# Mutations in a nanobody designed against FlgP

Target, the flagellar protein FlgP from Alteromonadales: MEPQDYPVLSAIGYAPIKAQRGATDSTKMLMAIKASKLDAYRELTEQVYGQKVDGSQTLSNFILSDERLSSSVQGVIRGARVIKSYPVGDDLYATELELDFKRVYDIYLSTARPKRVKDVHYY

Starting nanobody, numbered sequentially along the chain: DVQLVESGGGLVQPGGSLRLSCAASESISGIFTLAWYRQGPGEQRELVAVIRNNRPTIYADSVKGRFTISRDNAKNMVYLLMSNLRPEDTAVYYCNRRPSGPWGQGTQVTVSS

In silico complex, binder last:
Amino acid sequence: MEPQDYPVLSAIGYAPIKAQRGATDSTKMLMAIKASKLDAYRELTEQVYGQKVDGSQTLSNFILSDERLSSSVQGVIRGARVIKSYPVGDDLYATELELDFKRVYDIYLSTARPKRVKDVHYY
Amino acid sequence: DVQLVESGGGLVQPGGSLRLSCAASESISGIFTLAWYRQGPGEQRELVAVIRNNRPTIYADSVKGRFTISRDNAKNMVYLLMSNLRPEDTAVYYCNRRPSGPWGQGTQVTVSS
Repeated sequence: MEPQDYPVLSAIGYAPIKAQRGATDSTKMLMAIKASKLDAYRELTEQVYGQKVDGSQTLSNFILSDERLSSSVQGVIRGARVIKSYPVGDDLYATELELDFKRVYDIYLSTARPKRVKDVHYY
Repeated sequence: DVQLVESGGGLVQPGGSLRLSCAASESISGIFTLAWYRQGPGEQRELVAVIRNNRPTIYADSVKGRFTISRDNAKNMVYLLMSNLRPEDTAVYYCNRRPSGPWGQGTQVTVSS
């Protein structure tokens, strides 16, 4: 049997450059890079939480009542791969993130749906 | 990957209106960011508008107040409503998920009297 393919999620975040705080253009650029990455993490979180994990139920259905699941999933999201980070036009900065949903689904299986341990149960 | 096909361009007089369409090959309800870009003659491609789930839209300063980006998840479409068009809006318009590409054929908008 072939395993189910998991989606590779992609997110893009944007931030203004000129509106950033900073004494120099270089400082404003660094702040915009950071802000665009945070914006991308926000979008990625929404995509992850919206993925179906149990029939029609999404991961968001389980996050509210399970702090371990929430914390572990956020840890994986923060480790998402930065694909590209670049200026767009004259005043925006963009950051693209990518995340293999298998990493999140494995956490869901181990945290929200306890393993069945059939052999241990019937000695 | 998602395939995006632009349409709705044409010749229009200054002050006129035009609605561009972007048809997606996949459901866009799972696509959180979509954008319109444009490239004028001899110019670099520039961002026009971005639509995102649960966040304010982004518009280039040159089009604020004149252009409106919207989406229709049921029809799997993204739109750019352009009003009060000017000759400097003449360009090939593209929709895309990422400013890095890949890019489609685009749709030509020409604003001329």

All structures and binding effects described here were computed, and would have to be confirmed by experiment.

Candidate 1. Predicted binding improved greatly after mutation of the binder's Asn54 to Arg and Arg98 to Gln. In CDR3, Arg98 had hydrogen-bonded to target Ser10 and formed a salt bridge with Glu96. The shorter, neutral Gln98 instead lay against target Ile12 and hydrogen-bonded to Tyr14, on which the binder's Leu47 now also rested. Position 54, in CDR2, only grazed target Glu46 before and after. The new strand contacts suggested a better fit for Gln98, although neither mutation was tested alone. This candidate became the parent.

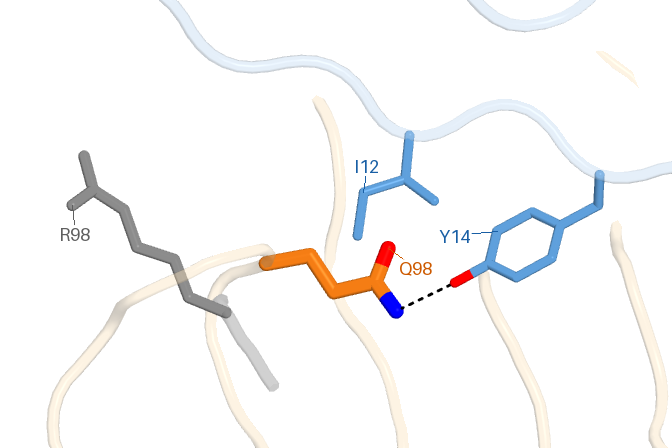
Arg98 to Gln beside target Ile12 and Tyr14, with the old binder laid onto the new pose; the old side chain is gray, the new one orange and the target's residues blue. In every panel, a dashed line is a polar contact in that particular model; a bond that most other predictions lack is treated as absent in the text.

Candidate 2. Introduced into the parent, Phe32 to Lys produced a large predicted loss in binding. The CDR1 ring had covered target Glu46, Gln47 and Gly50, whereas lysine retained only Glu46, and the binder's Thr33 lost its hydrogen bond to target Glu43. Despite the nearby acids, this helical surface appeared to suit a broad ring better than a flexible cation. The parent was kept.

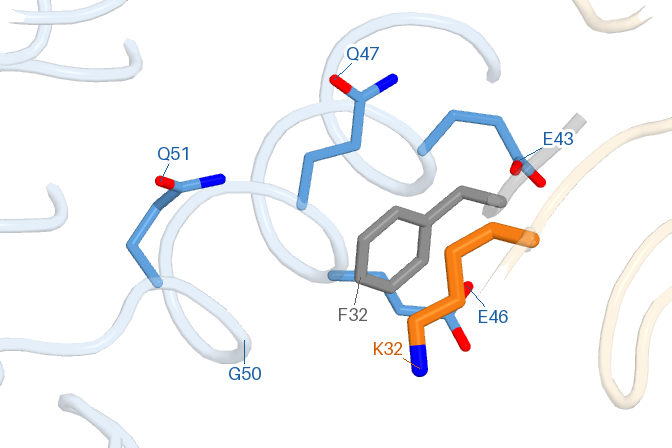
Phe32 to Lys, with target Glu43, Glu46, Gln47, Gly50 and Gln51.

Candidate 3. Arg52 to Asn rendered the binder much less potent in the prediction. This CDR2 arginine had formed a salt bridge with target Asp39 and lain against Glu43. The mutant could not be placed reliably on the target, plausibly because asparagine lacked the reach and charge to engage these acids. Arg52 was retained.

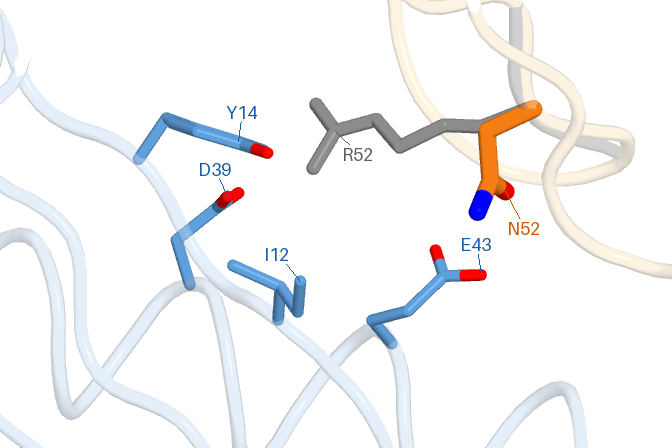
Arg52 to Asn, laid onto the parent's pose, near target Asp39 and Glu43.

Candidate 4. Upon mutation of Arg52 to Ser, the complex was predicted to form far less readily. Serine made no lasting contact in place of those with target Asp39 and Glu43, and the binder's Arg55 no longer packed against target Arg42 and Glu46. Arg52 thus seemed to steady its loop as well as pair with an acid. The parent stood.

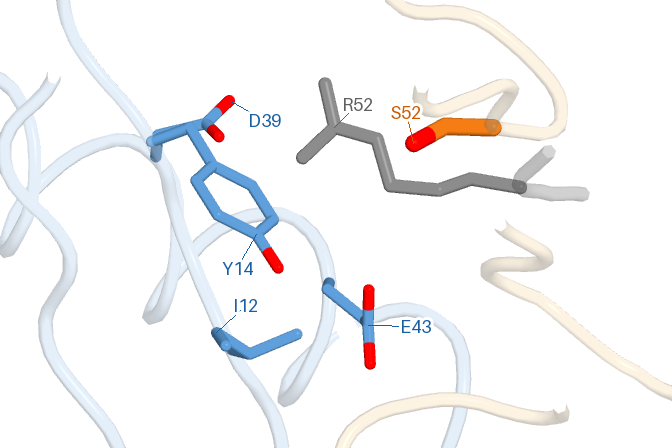
Arg52 to Ser, with target Ile12, Tyr14, Asp39 and Glu43.

Candidate 5. With Arg52 to Leu and Gln98 to Met, predicted binding was severely impaired, and no reliable complex emerged. Leucine could not reproduce the salt bridge to target Asp39, and methionine was poorly suited to replace the hydrogen bond to Tyr14. The earlier results at position 52 suggested that losing the arginine might suffice, leaving the effect of Met98 unknown. Neither mutation was adopted.

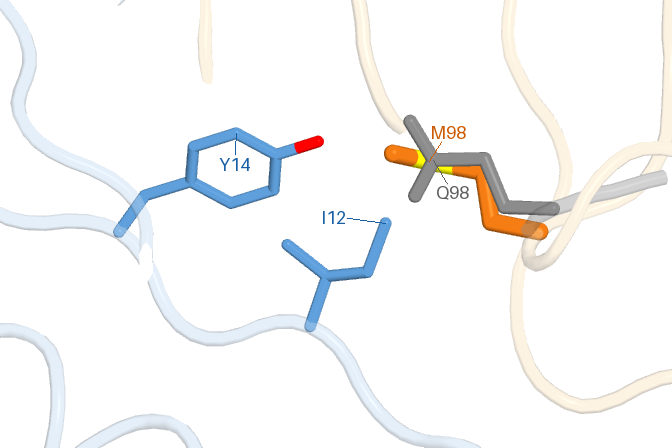
Gln98 to Met, laid onto the parent's pose, beside target Ile12 and Tyr14.

Candidate 6. Computed binding improved after mutation of Gly101 to Thr. Neither residue at this CDR3 position made steady contact with the target, and the binder's Pro99 lost its packing on target Ile12, so the contacts did not explain the gain. Threonine restricts a backbone more than glycine does and may have ordered the loop. This candidate became the parent.

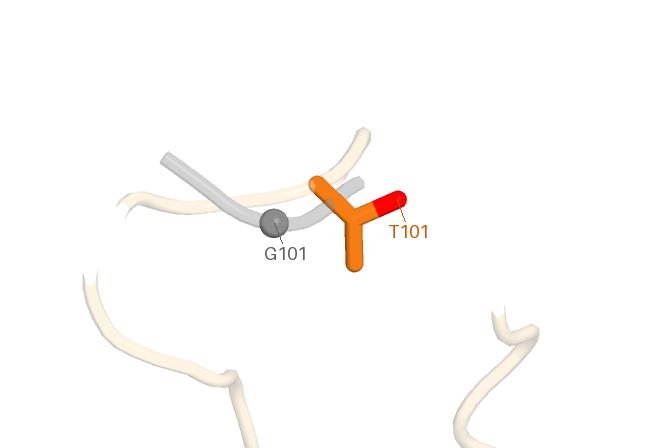
Gly101 to Thr, with no target residue close enough to be drawn.

Candidate 7. Together, Asn53 to Ile and Arg55 to Asn produced a predicted gain in binding. In CDR2, Arg55 had formed salt bridges with target Asp39 and Glu43, but had also placed its charge near target Arg42. Asn55 packed on Arg42 and hydrogen-bonded to its backbone and to Glu43, while the binder's Phe32 and Arg54 gained packing on target Glu46. Position 53 remained at the margin of Glu46. Relief of repulsion with polar bonding preserved was a plausible explanation, though Ile53 may have contributed. Both mutations passed into the new parent.

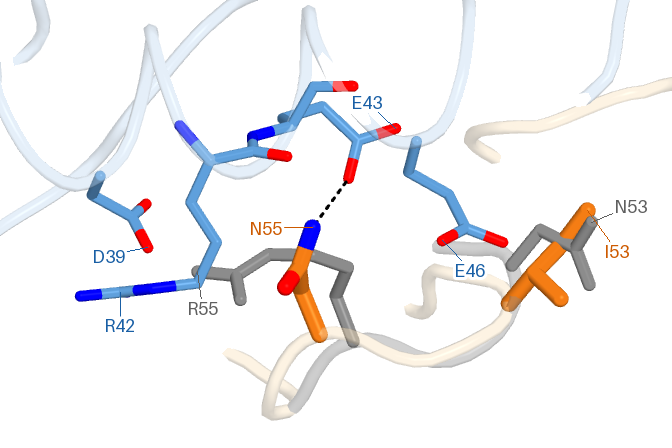
Arg55 to Asn and Asn53 to Ile, with target Asp39, Arg42, Glu43 and Glu46.

Candidate 8. Arg52 to Tyr made the modelled binder far less potent, with no dependable placement on the target. Tyrosine offered size and a hydroxyl group, but no charge for target Asp39, and its rigid ring may have fitted poorly beside Glu43. Bulk alone apparently could not replace arginine. The parent was unchanged.

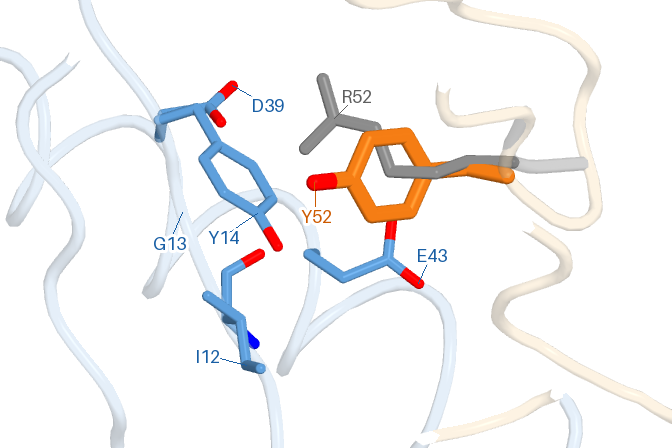
Arg52 to Tyr, laid onto the parent's pose, near target Tyr14, Asp39 and Glu43.

Candidate 9. Upon mutation of Val50 to Phe and Asn55 to Leu, the complex was expected to form much less readily. Val50, in CDR2, had rested on target Tyr14, and the larger ring also reached Ile12. Leu55 packed on target Arg42 and Glu43 but lost both hydrogen bonds. The binder shifted, making some new contacts while its Phe32, Leu47 and Ile58 left target Gly50, Val88 and Tyr14, respectively. Crowding, lost polar bonds or both could have been responsible. The parent was kept.

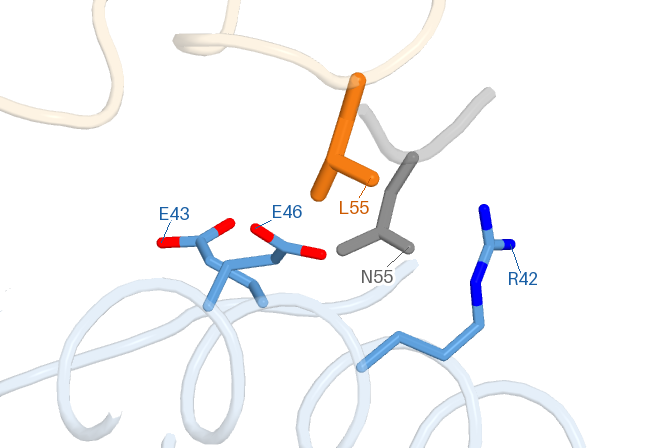
Asn55 to Leu, with target Arg42, Glu43 and Glu46.

Candidate 10. Under Arg52 to Tyr combined with Pro99 to Thr, predicted binding was heavily impaired, and the complex could not be modelled with confidence. Pro99, in CDR3, had only brushed target Ser10, whereas Arg52 had supplied the salt bridge to Asp39. Tyr52 alone had behaved similarly, so Thr99 evidently offered no rescue. Both mutations were discarded.

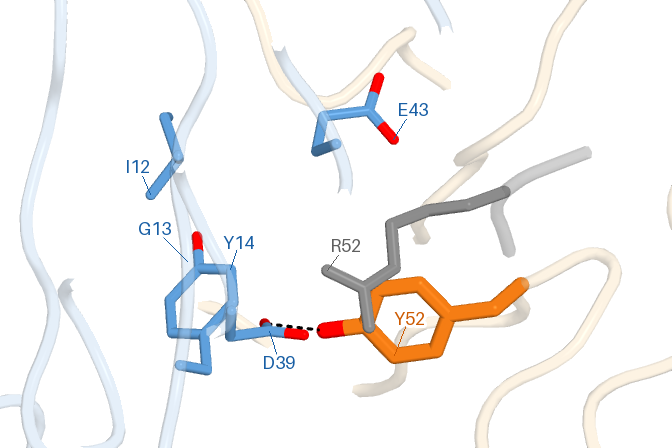
Arg52 to Tyr in the double mutant, with target Ile12, Tyr14, Asp39 and Glu43.

Candidate 11. Predicted binding remained comparable after mutation of Thr33 to Gln and Tyr59 to Glu. In CDR1, Thr33 had hydrogen-bonded to target Glu43. The longer glutamine bonded instead to the backbone of target Ile12 and packed on both Ile12 and Glu43. Position 59, in CDR2, scarcely touched target Leu92 in either form. One polar contact seemed to have been traded for another of similar worth, and the parent was retained.

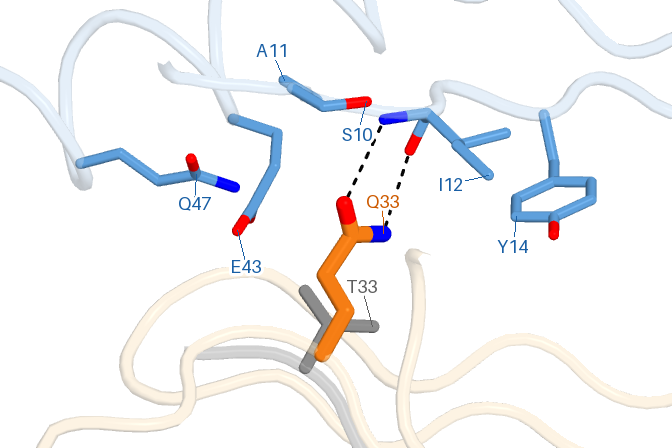
Thr33 to Gln, with target Ser10, Ile12, Tyr14, Glu43 and Gln47.

Candidate 12. Introduced into the parent, Gln98 to Lys produced a loss in computed binding. Glutamine had packed on target Ile12 and hydrogen-bonded to Tyr14, whereas lysine merely grazed Ser10 and Ile12. A new backbone hydrogen bond between the binder's Asp61 and target Asp91 did not make up the difference. This uncharged patch appeared to prefer a neutral amide, and Gln98 stayed.

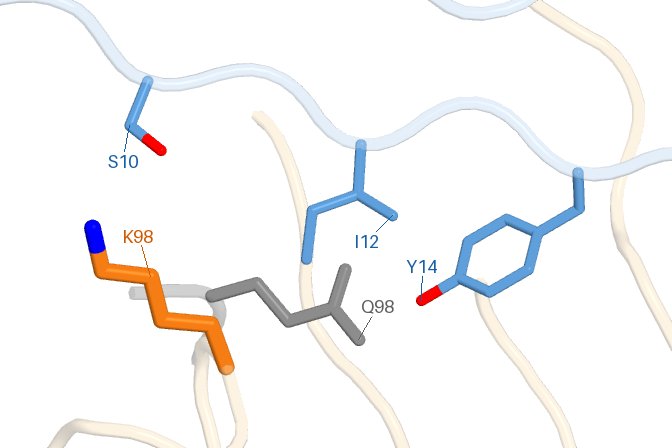
Gln98 to Lys, with target Ser10, Ile12 and Tyr14.

Candidate 13. Val50 to Met with Arg52 to Asn rendered the binder much less potent by prediction, leaving no trustworthy bound arrangement. The mutations lengthened the side chain that had rested on target Tyr14 and removed the charge paired with Asp39. Since Asn52 alone had caused a similar loss in an earlier parent, little could be inferred about Met50. Neither was carried forward.

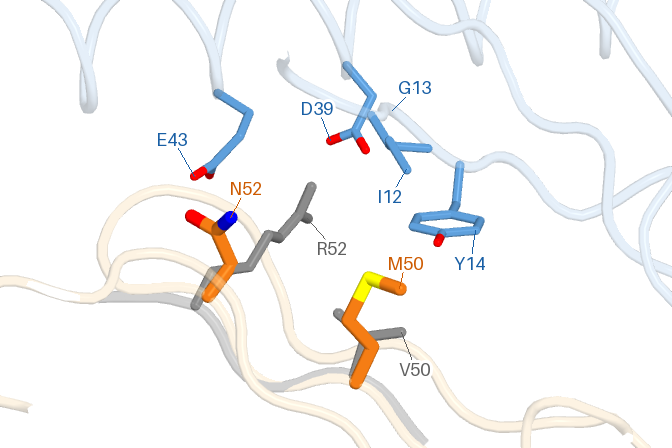
Arg52 to Asn and Val50 to Met, laid onto the parent's pose, near target Tyr14, Asp39 and Glu43.

Candidate 14. Upon mutation of Arg54 to Lys and Pro99 to Arg, the modelled complex formed less readily. In this parent, Arg54 had packed on target Glu46 and formed a salt bridge with it. Lys54 kept the packing and made a backbone hydrogen bond, but lacked the salt bridge. Arg99 found no steady partner where proline had brushed target Ser10. The cost may have come from the missing ion pair or from a more flexible CDR3. The parent stood.

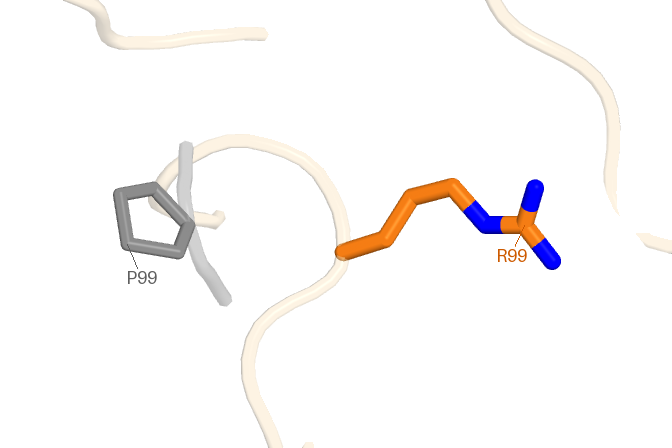
Pro99 to Arg, with the old binder laid onto the new pose and no target residue close enough to be drawn.

Candidate 15. Under Asn55 to Ala, predicted binding was sharply impaired. Alanine made only glancing contact with target Arg42 and Glu43, to which asparagine had hydrogen-bonded, and the binder's Thr33 also lost its bond to Glu43. This single mutation suggested that the amide supported a small polar network on the helix. Asn55 was retained.

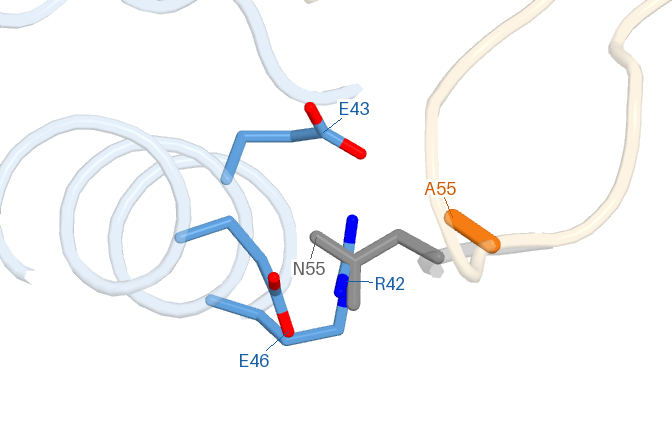
Asn55 to Ala, with target Arg42, Glu43 and Glu46.

Candidate 16. Computed binding deteriorated greatly after mutation of Val50 to Ile and Asn55 to Tyr, and no credible pose was obtained. Isoleucine slightly enlarged the residue that had met target Tyr14, while tyrosine put a large ring where an amide had bonded to Arg42 and Glu43. The latter seemed the likelier disruption, but the two were not separated. The parent was kept.

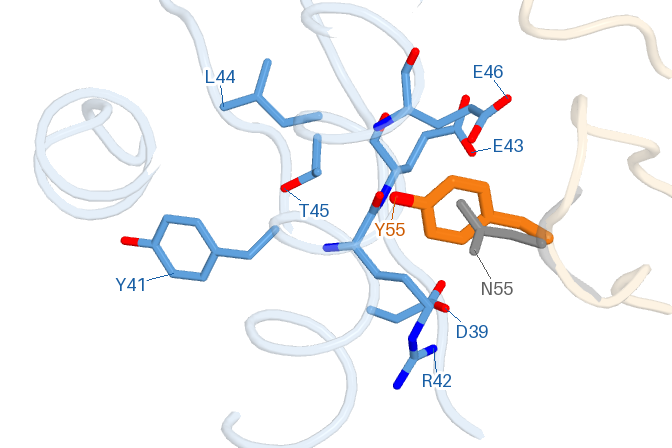
Asn55 to Tyr, laid onto the parent's pose, near target Asp39, Arg42, Glu43 and Glu46.

Candidate 17. Introduced together, Arg52 to Lys and Asn55 to Ser produced a large predicted loss in binding. Lys52 kept the salt bridge to target Asp39, added one to Glu43 and hydrogen-bonded to the backbone of Ile12. Ser55, however, held none of asparagine's contacts. The binder shifted, and its Phe32, Leu47 and Arg54 lost packing on target Gly50, Tyr14 and Glu46, respectively. Charge at position 52 was thus insufficient in this pair, although the short serine might have accounted for the loss. Neither mutation was adopted.

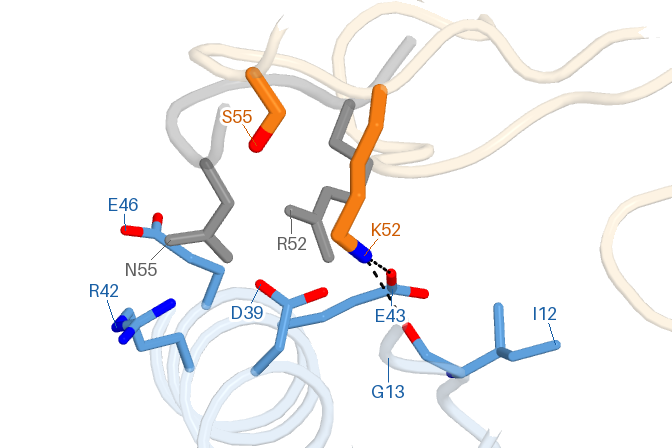
Arg52 to Lys and Asn55 to Ser, with target Ile12, Asp39, Arg42, Glu43 and Glu46.

Candidate 18. Arg52 to Gly with Asn55 to Asp left the binder far less potent in the prediction, with no well-defined complex. Glycine removed the side chain that had paired with target Asp39, and aspartate replaced the amide bonded to Arg42 and Glu43. The added negative charge probably suited this largely acidic helix poorly. The parent was unchanged.

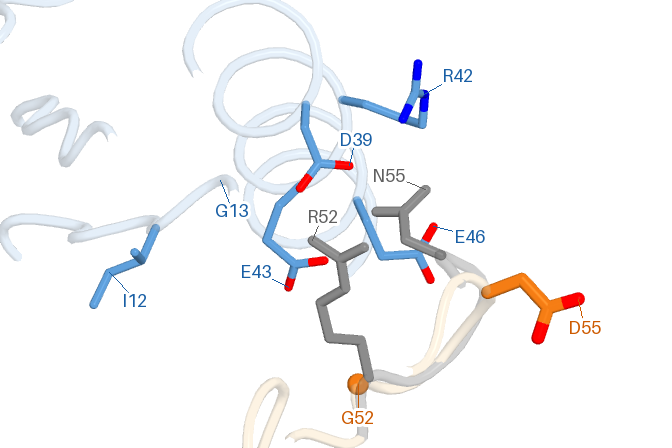
Asn55 to Asp and Arg52 to Gly, laid onto the parent's pose, near target Asp39, Arg42, Glu43 and Glu46.

Candidate 19. Upon mutation of Asn55 to Asp alone, the complex was predicted to form much less readily. Aspartate gained a salt bridge to target Arg42, but lost asparagine's hydrogen bonds and lay near the like charge of Asp39. The binder shifted, bringing its Arg52 close to target Arg42 and drawing its Phe32 and Leu47 off target Gly50 and Tyr14. As the two side chains are similar in size, charge and the loss of a hydrogen-bond donor were the probable causes. Asn55 was retained.

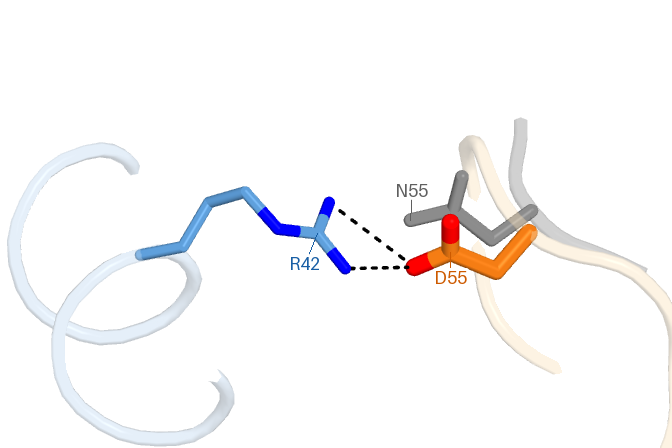
Asn55 to Asp beside target Arg42, with the old binder laid onto the new pose.

The best design overall was candidate 7, which carried Asn53 to Ile, Asn54 to Arg, Arg55 to Asn, Arg98 to Gln and Gly101 to Thr. Its interface was modelled with confidence, and its predicted binding far exceeded that of the starting nanobody.

Its sequence: DVQLVESGGGLVQPGGSLRLSCAASESISGIFTLAWYRQGPGEQRELVAVIRIRNPTIYADSVKGRFTISRDNAKNMVYLLMSNLRPEDTAVYYCNRQPSTPWGQGTQVTVSS

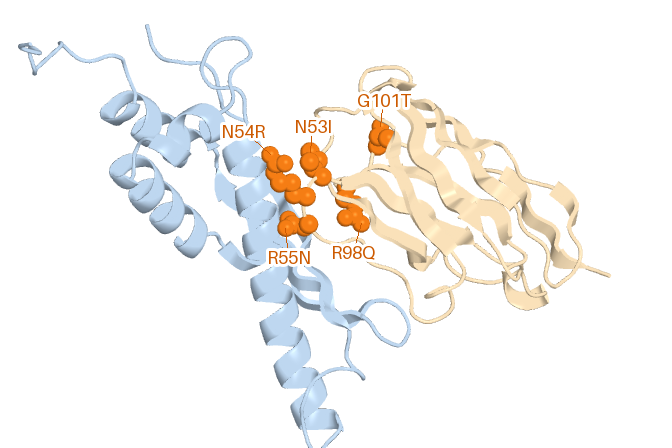
The whole final complex, with the target pale blue, the binder pale orange and the side chains that differ from the start as orange spheres.

On the target's helix, the predictions favored a long, positive side chain at binder position 52, where arginine paired with target Asp39, and a neutral amide at 55, bonded to the target's Arg42 backbone and Glu43. An aromatic ring at 32 covered target Glu46, Gln47 and Gly50. Arginine at 54 paired with target Glu46, although its contribution was never isolated.

On the target's strands, they favored glutamine at binder position 98 against Ile12 and Tyr14, with the binder's hydrophobic Leu47, Val50 and Ile58 gathered around Tyr14. Larger residues at 50 were tried only alongside other mutations, so their effect remained uncertain. Threonine or glutamine appeared acceptable at 33, and threonine was preferred to glycine at 101 without steady contact with the target.

The predictions argued against removing the charge at 52, placing lysine at 32 or 98, and shortening or acidifying the residue at 55. Additional salt bridges did not ensure better predicted binding: where the target mixed positive and negative charges, a well-placed neutral hydrogen-bonding group was favored.